The starting design was a 115-residue nanobody (VHH), modelled with its three CDRs and part of its framework against a bacterial protein, fatty-acid oxidation protein subunit alpha, of which the sequence here may be one domain.

Target sequence: MESKINYETCIKKILSEYSNYKTEWSDIKLIFDDDRKHYLIVRVGWYNQKRIHTCLIHIDVCGDTIIIQENNTENLIDIELVKLGVSKDKITFGFLPPEIQQH

Starting nanobody: QVQLQESGGGLVQAGGSLRLSCAVSGISFRLSKMYWYRQAPGKQRELVAIILIGGRPYYADSAKGRFTISRDNTKNTVYLQMDNLKPEDTAVYYCNAERFSVHYWGQGTQVTVSS

Folding the sequences together gives this model.
Amino acid sequence: MESKINYETCIKKILSEYSNYKTEWSDIKLIFDDDRKHYLIVRVGWYNQKRIHTCLIHIDVCGDTIIIQENNTENLIDIELVKLGVSKDKITFGFLPPEIQQH
Amino acid sequence: QVQLQESGGGLVQAGGSLRLSCAVSGISFRLSKMYWYRQAPGKQRELVAIILIGGRPYYADSAKGRFTISRDNTKNTVYLQMDNLKPEDTAVYYCNAERFSVHYWGQGTQVTVSS
């Protein structure tokens, strides 16, 4: 099947699995903006008088490219996307400085 | 308190090799992105290599094919193996750890490559 790969569907499928990362003291917010193609996982909560508010994963779709803007997990999001059929050369890492060549 | 301690620098002849180490404490090393930078006298600090949380490495063009970054999460240590060294590699080499977009720096280790 040579059907197109819907990046947004693949991204949301992967990120939706992170809802199970909630803890007794924190929730996981899935923030999916299909209009601007921004997809985020944010942990929010309180632990022992300390505020928990952090971006675990941030992925953008820009044209024909998926940009992993942030990944603060051990999971290799680019490999998970490739397993769903996304071409490796369409995935970049936004947190790598421009002088690093991602080829 | 976060601490990064580089070691393994020194004087070496061109064509030689050095292995830098950076021991990290005070943060979760396993969940940190790790970087090597360098700065030659009178030049801007430049990135040399990155190793991601999952262990995937990336290199600046100047380092590709000659340098290898690696990490050992059981020792909380990142390494830079530098082979086929050139006088242009002479610089202070800095270890950097990033967790949740906050960067922590070591004090650096001098590498001097003589011709």

Residues are numbered sequentially along each chain, not by an antibody scheme. All structures and binding outcomes are predictions, with no experimental affinity data behind them.

In CDR1, R30 formed a salt bridge with target E74, while K33 paired with target E70, hydrogen-bonded to N72 and lay against F95. In CDR2, I53 rested on target N72 and E74, and R56 paired with D78. Framework L47 and CDR2 residues I50, L52 and Y58 covered a hydrophobic patch made of target F93, F95, L96, P97 and I100. In CDR3, F100 sat on target T54 and N72, and E98 lay near the like charge of E70. Each design was built on, and compared with, the best so far, called the incumbent.

R56->W left the predicted hold on the target looser. The CDR2 arginine had paired with D78 on a target helix, a charge that tryptophan cannot balance. The variant could not be placed reliably, so blaming the lost salt bridge is an inference.

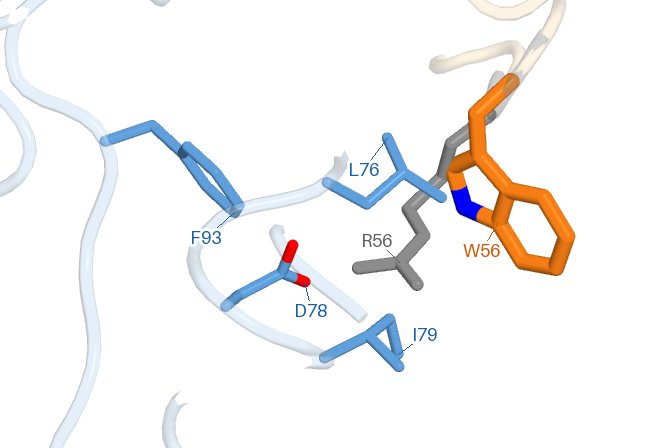
R56->W near target L76, D78, I79 and F93, with the old side chain gray, the new one orange and target residues blue. In every panel, a dashed line is a polar contact in that particular model; a bond that most other predictions lack is treated as absent in the text.

K33->F was evaluated next, and the computed effect on binding was unfavorable. No dependable model of the complex emerged. A phenyl ring might suit target F95, but it could replace neither the lysine's salt bridge to E70 nor its hydrogen bond to N72.

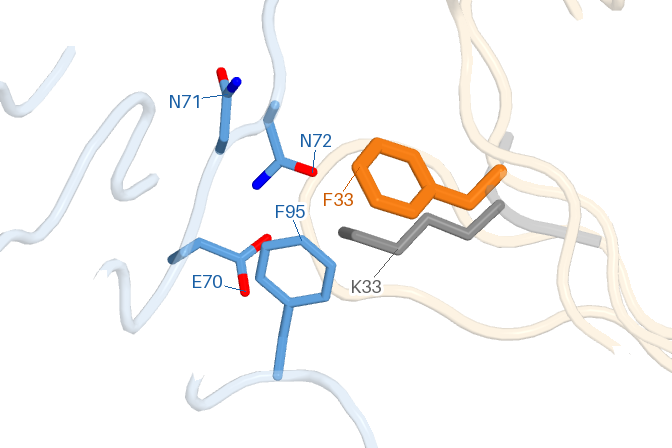
K33->F beside target E70, N72 and F95.

When R30->L/L52->T/I53->F was introduced, predicted binding weakened. Together the changes removed the charge facing target E74, put a smaller, polar residue by F95 and added bulk by N72. The binding geometry was uncertain, and no single change could be held responsible.

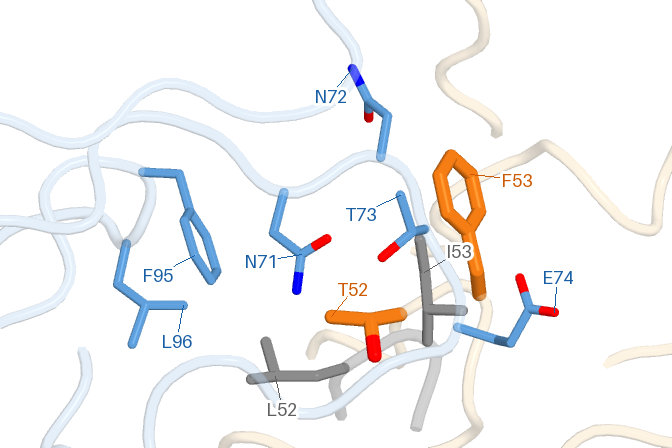
L52->T and I53->F near target N72, E74 and F95.

In the G54->H variant, predicted recognition of the target was intact, about equal to the incumbent's. The CDR2 glycine had only grazed target E74 and L76. Histidine lay against both and hydrogen-bonded to the E74 backbone, but binder I53 lost its contact with N72, perhaps offsetting the gain. The starting design remained the incumbent.

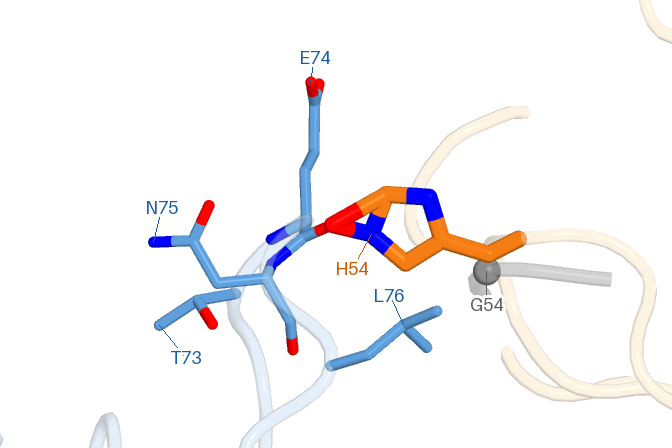
G54->H against the target loop from T73 to L76.

With I53->V, predicted affinity rose, and this design became the incumbent. The shorter valine only brushed target T73 and E74, where isoleucine had rested on N72 and E74. Elsewhere, binder S101 gained a hydrogen bond to E70 and K33 lost its bond to N72. A small reseating may have helped, but the contacts offered no clear explanation.

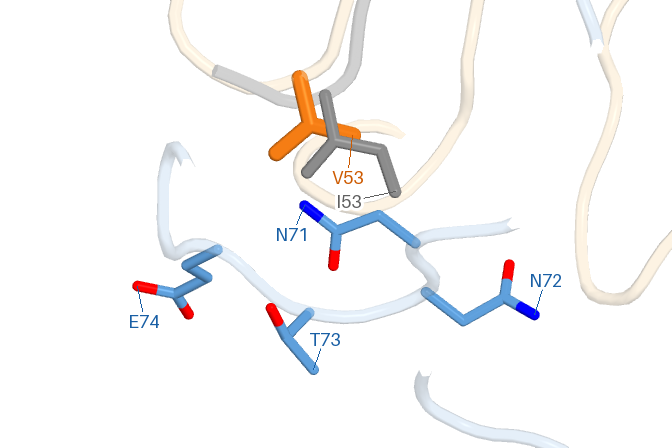
I53->V beside target N72, T73 and E74.

For F100->H, the computed result was a large loss of binding relative to the incumbent, with no trustworthy placement. The CDR3 phenylalanine had covered target T54 and N72. Histidine is smaller and more polar, suggesting that a nonpolar ring matters here even though the partners are polar.

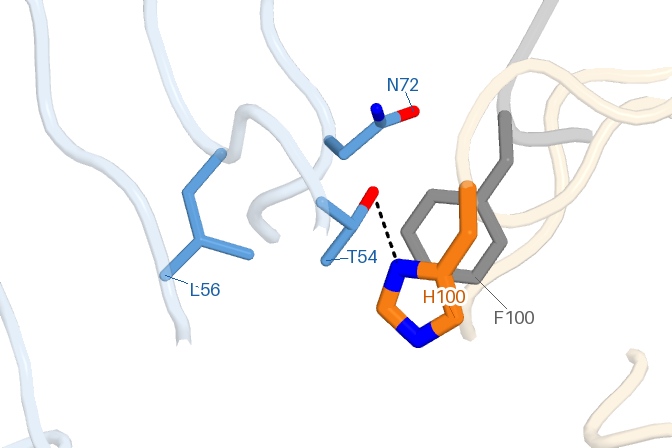
F100->H near target T54, L56 and N72.

R99->F left the modelled hold far looser, and the orientation of the binder unresolved. This CDR3 arginine had made only glancing contact with target N72, too little to explain the loss. Its charge may have suited the acidic surroundings, or it may have supported the loop's shape.

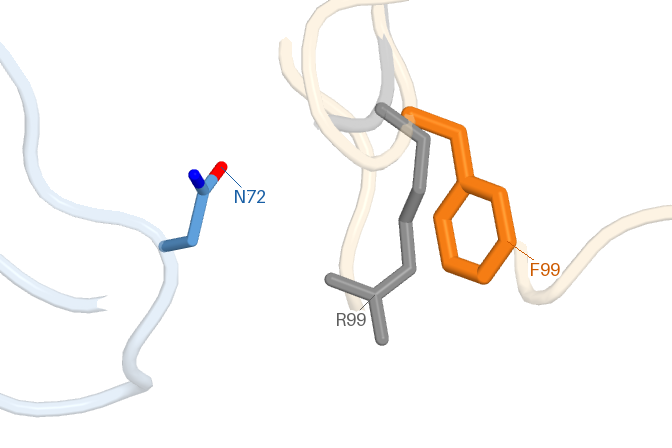
R99->F near target N72, with the variant laid onto the earlier design's pose.

The predicted effect of V53->P on binding was favorable, and the proline was carried forward. It settled against target E74, which valine had hardly reached. Proline also restricts the backbone and may have steadied CDR2 in a suitable shape.

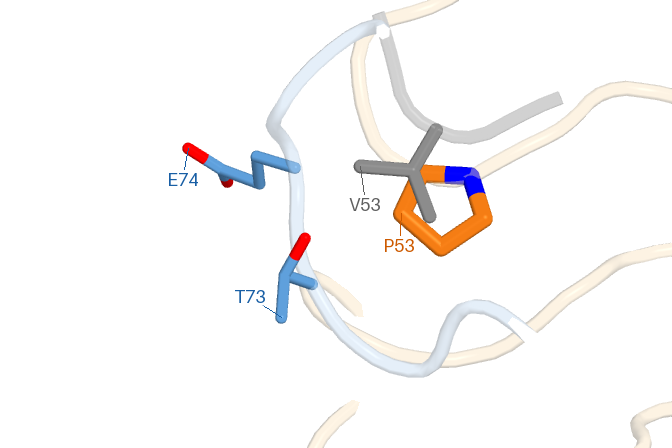
V53->P beside target T73 and E74.

Introducing Y58->H/Y59->N/R99->G greatly weakened predicted binding and gave no credible complex. Binder Y58 had covered target L96 and I100, while Y59 and R99 lightly touched I100 and N72, respectively. Poorer hydrophobic cover and a floppier CDR3 were both plausible causes, but could not be separated.

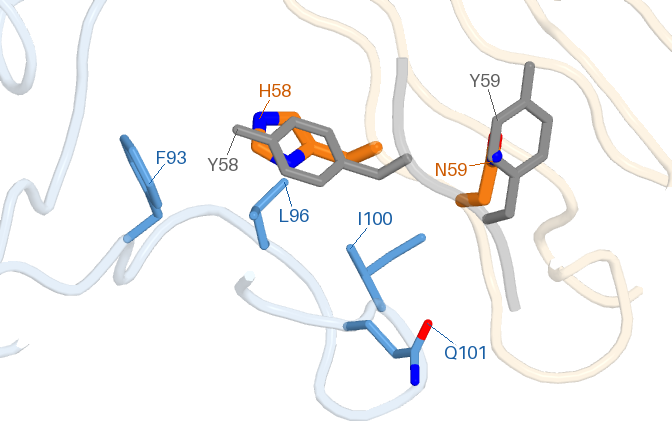
Y58->H and Y59->N near target F93, L96, I100 and Q101.

In the R56->H/Y58->I/R99->N variant, computed recognition was much poorer. H56 lay on target F93 without the salt bridge to D78, I58 kept L96 but not I100, and N99 found no stable partner. Binder I50 also lost touch with P97. Charge pairing and hydrophobic packing had eroded together, leaving each change's share unknown.

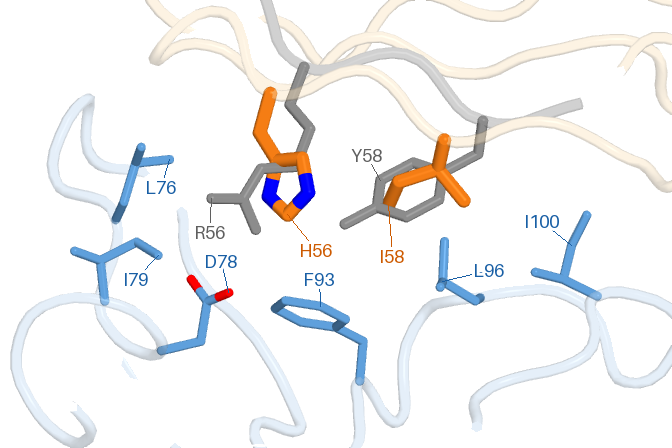
R56->H and Y58->I near target D78, F93, L96 and I100.

With R30->D, predicted affinity fell steeply. The arginine had lain along target E74 and paired with its carboxylate. Aspartate would turn that attraction into repulsion, a likely cause, although the model was too uncertain to show it.

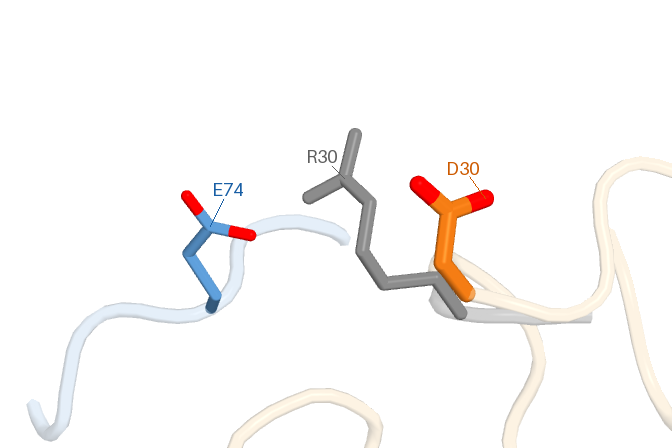
R30->D facing target E74.

For K33->P, the result was a large predicted loss of binding, again without a well-defined complex. Proline could not reproduce the lysine's salt bridge to target E70, would struggle to reach F95, and may also have distorted the binder's backbone.

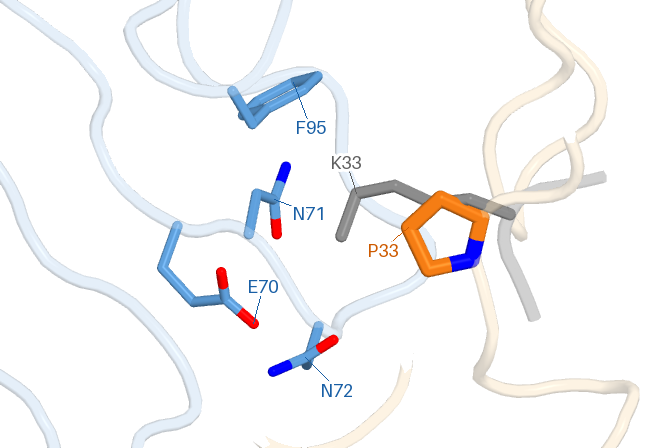
K33->P near target E70, N72 and F95.

G54->Q left the predicted hold tighter, giving a new incumbent. Where glycine had skimmed target E74, glutamine lay against E74 and L76 and hydrogen-bonded to the backbone of T73 and N75. Its flexible amide may fit this loop better than histidine's ring, although histidine had been tried with a different residue at position 53.

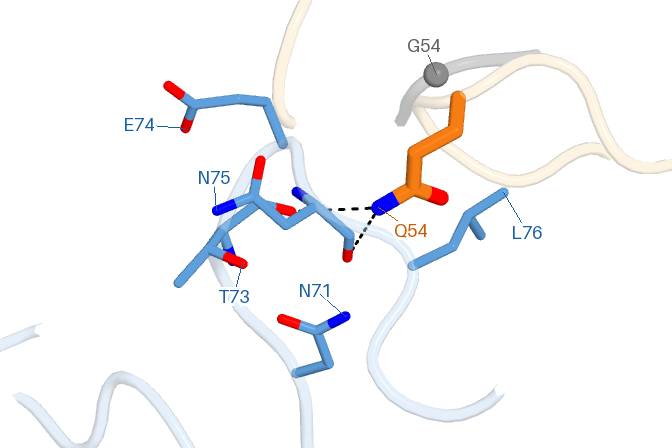
G54->Q against target T73, E74, N75 and L76.

The computed effect of R99->S on binding was unfavorable. In this incumbent, R99 hydrogen-bonded to the backbone of target N72, whereas serine made no lasting contact. A new contact between binder L31 and target T73 did not compensate. As with phenylalanine, losing the long, basic side chain appeared costly.

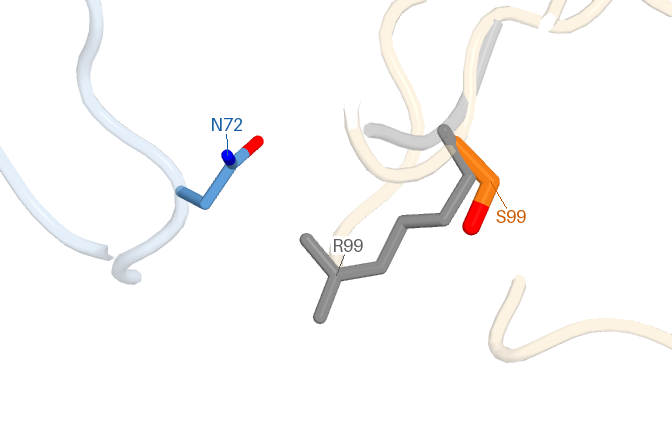
R99->S near target N72.

When K33->R was introduced, predicted binding improved, and the change was kept. Arginine retained the salt bridge to target E70 and the contact with F95, so no new partner explained the gain. Its broad, flat guanidinium group may engage the carboxylate and the aromatic ring more effectively.

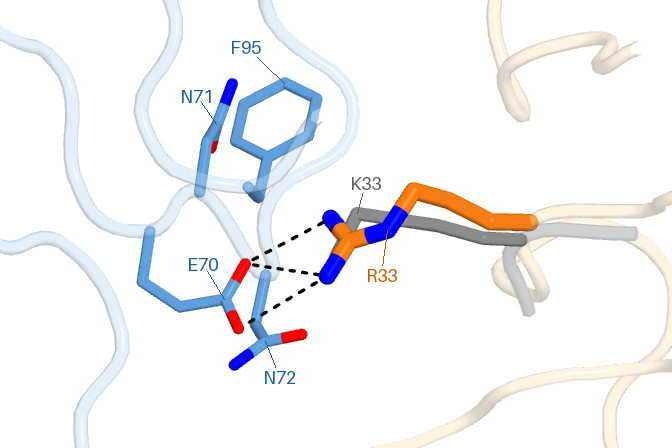
K33->R beside target E70, N72 and F95.

In the R33->F variant, predicted recognition was far poorer. Phenylalanine still lay on target F95, and binder L31 gained contact with E74, but the salt bridge to E70 was gone. Packing alone seemed insufficient, perhaps because E70 was left without its partner and close to the binder's acidic E98.

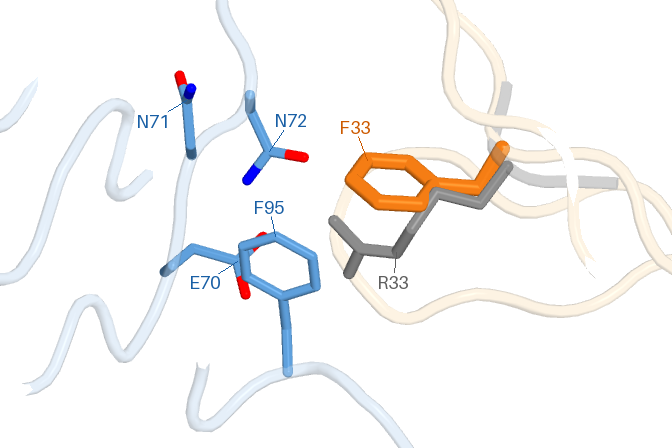
R33->F beside target E70, N72 and F95.

With L52->V/P53->I/S101->G, predicted affinity rose, and the design replaced the incumbent. V52 kept the contact with target F95. The proline had by then no steady contact, and the restored I53 rested on N72 and E74, while G101 gave up a marginal touch on E70. Binder R30 regained its packing on E74, and Q54 exchanged its bond to the N75 backbone for one to N71. No change could be credited alone, but the return of isoleucine suggested that the best residue at position 53 depends on its neighbors.

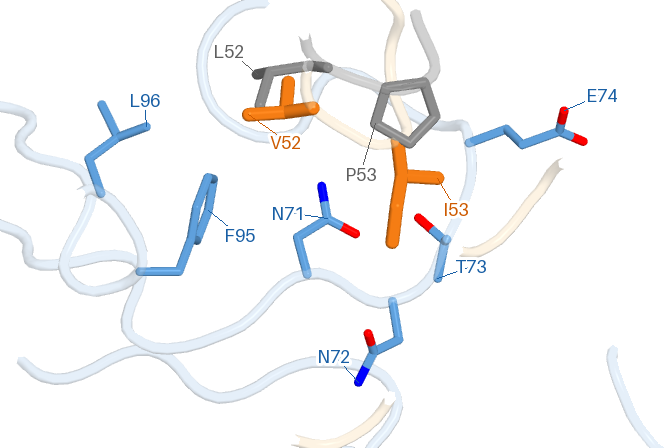
L52->V and P53->I near target N72, E74 and F95.

For R33->S, the computed result was a large loss of binding. Serine held neither target E70 nor F95. Binder V52 also lost F95 and R56 lost L76, suggesting that the long side chain at position 33 helped to seat CDR2.

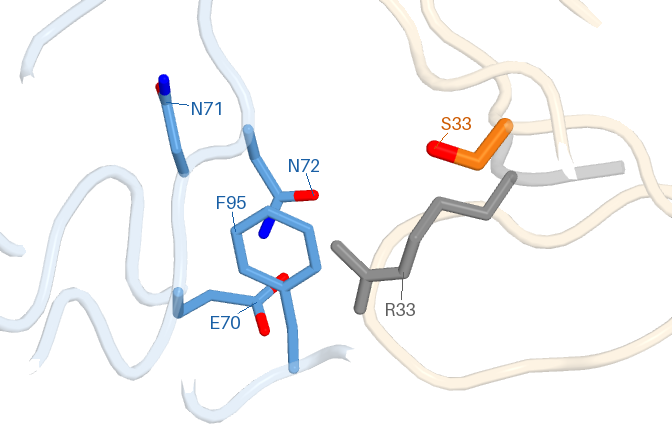
R33->S near target E70, N72 and F95.

R33->T left the predicted hold much looser. Threonine, short and uncharged like serine, kept neither the salt bridge to target E70 nor the contact with F95, and binder R30 no longer packed against E74. The extra methyl group apparently could not substitute for reach and charge.

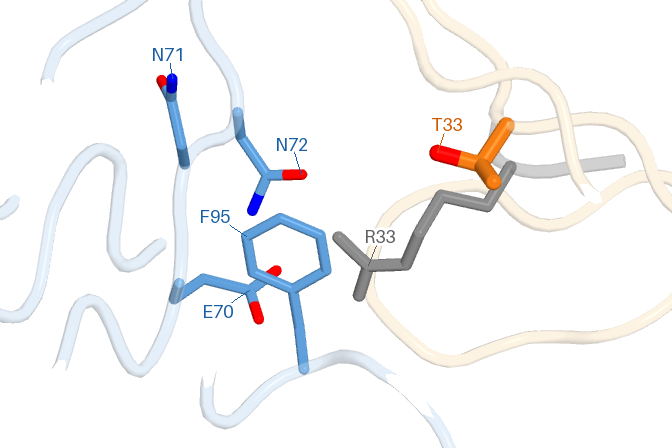
R33->T near target E70, N72 and F95.

The best design overall therefore carried K33->R/L52->V/G54->Q/S101->G, with position 53 back at isoleucine. It was predicted to bind far better than the starting design, and its interface was modelled with confidence.

Final nanobody: QVQLQESGGGLVQAGGSLRLSCAVSGISFRLSRMYWYRQAPGKQRELVAIIVIQGRPYYADSAKGRFTISRDNTKNTVYLQMDNLKPEDTAVYYCNAERFGVHYWGQGTQVTVSS

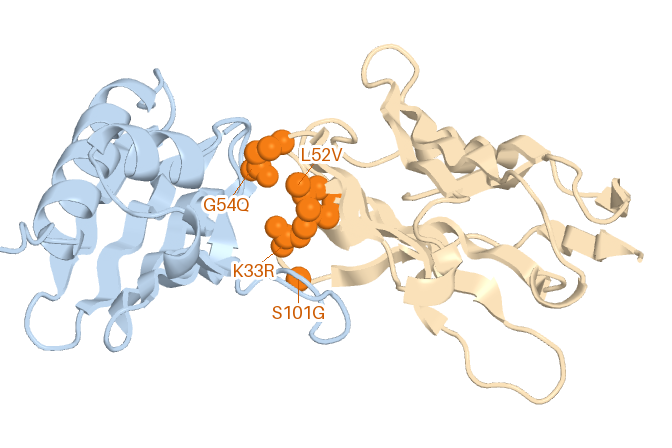
The whole final complex, with the target pale blue, the binder pale orange and side chains that differ from the start as orange spheres.

The predictions favored a binder that meets this target's acidic residues with long, basic side chains: R30 for E74, R56 for D78 and, best supported, position 33 for E70. There arginine surpassed lysine, and both also lay against F95. Arginine was likewise preferred at position 99, near the N72 backbone.

Along the target loop from N71 to L76, the models favored glutamine at binder position 54 for its backbone hydrogen bonds, and a modest nonpolar residue at 53, chosen to suit its neighbors. Phenylalanine was preferred at position 100, over target T54 and N72. In the final model, binder Y35, L47, I50, V52 and Y58 covered the target's F95, L96, P97 and I100, consistent with a need for aromatic and aliphatic side chains, although none was varied alone.

The predictions argued against an acid at position 30, an uncharged residue at 33, tryptophan at 56, phenylalanine or serine at 99 and histidine at 100. Above all, they disfavored giving up a salt bridge, even when the replacement could still pack against the target.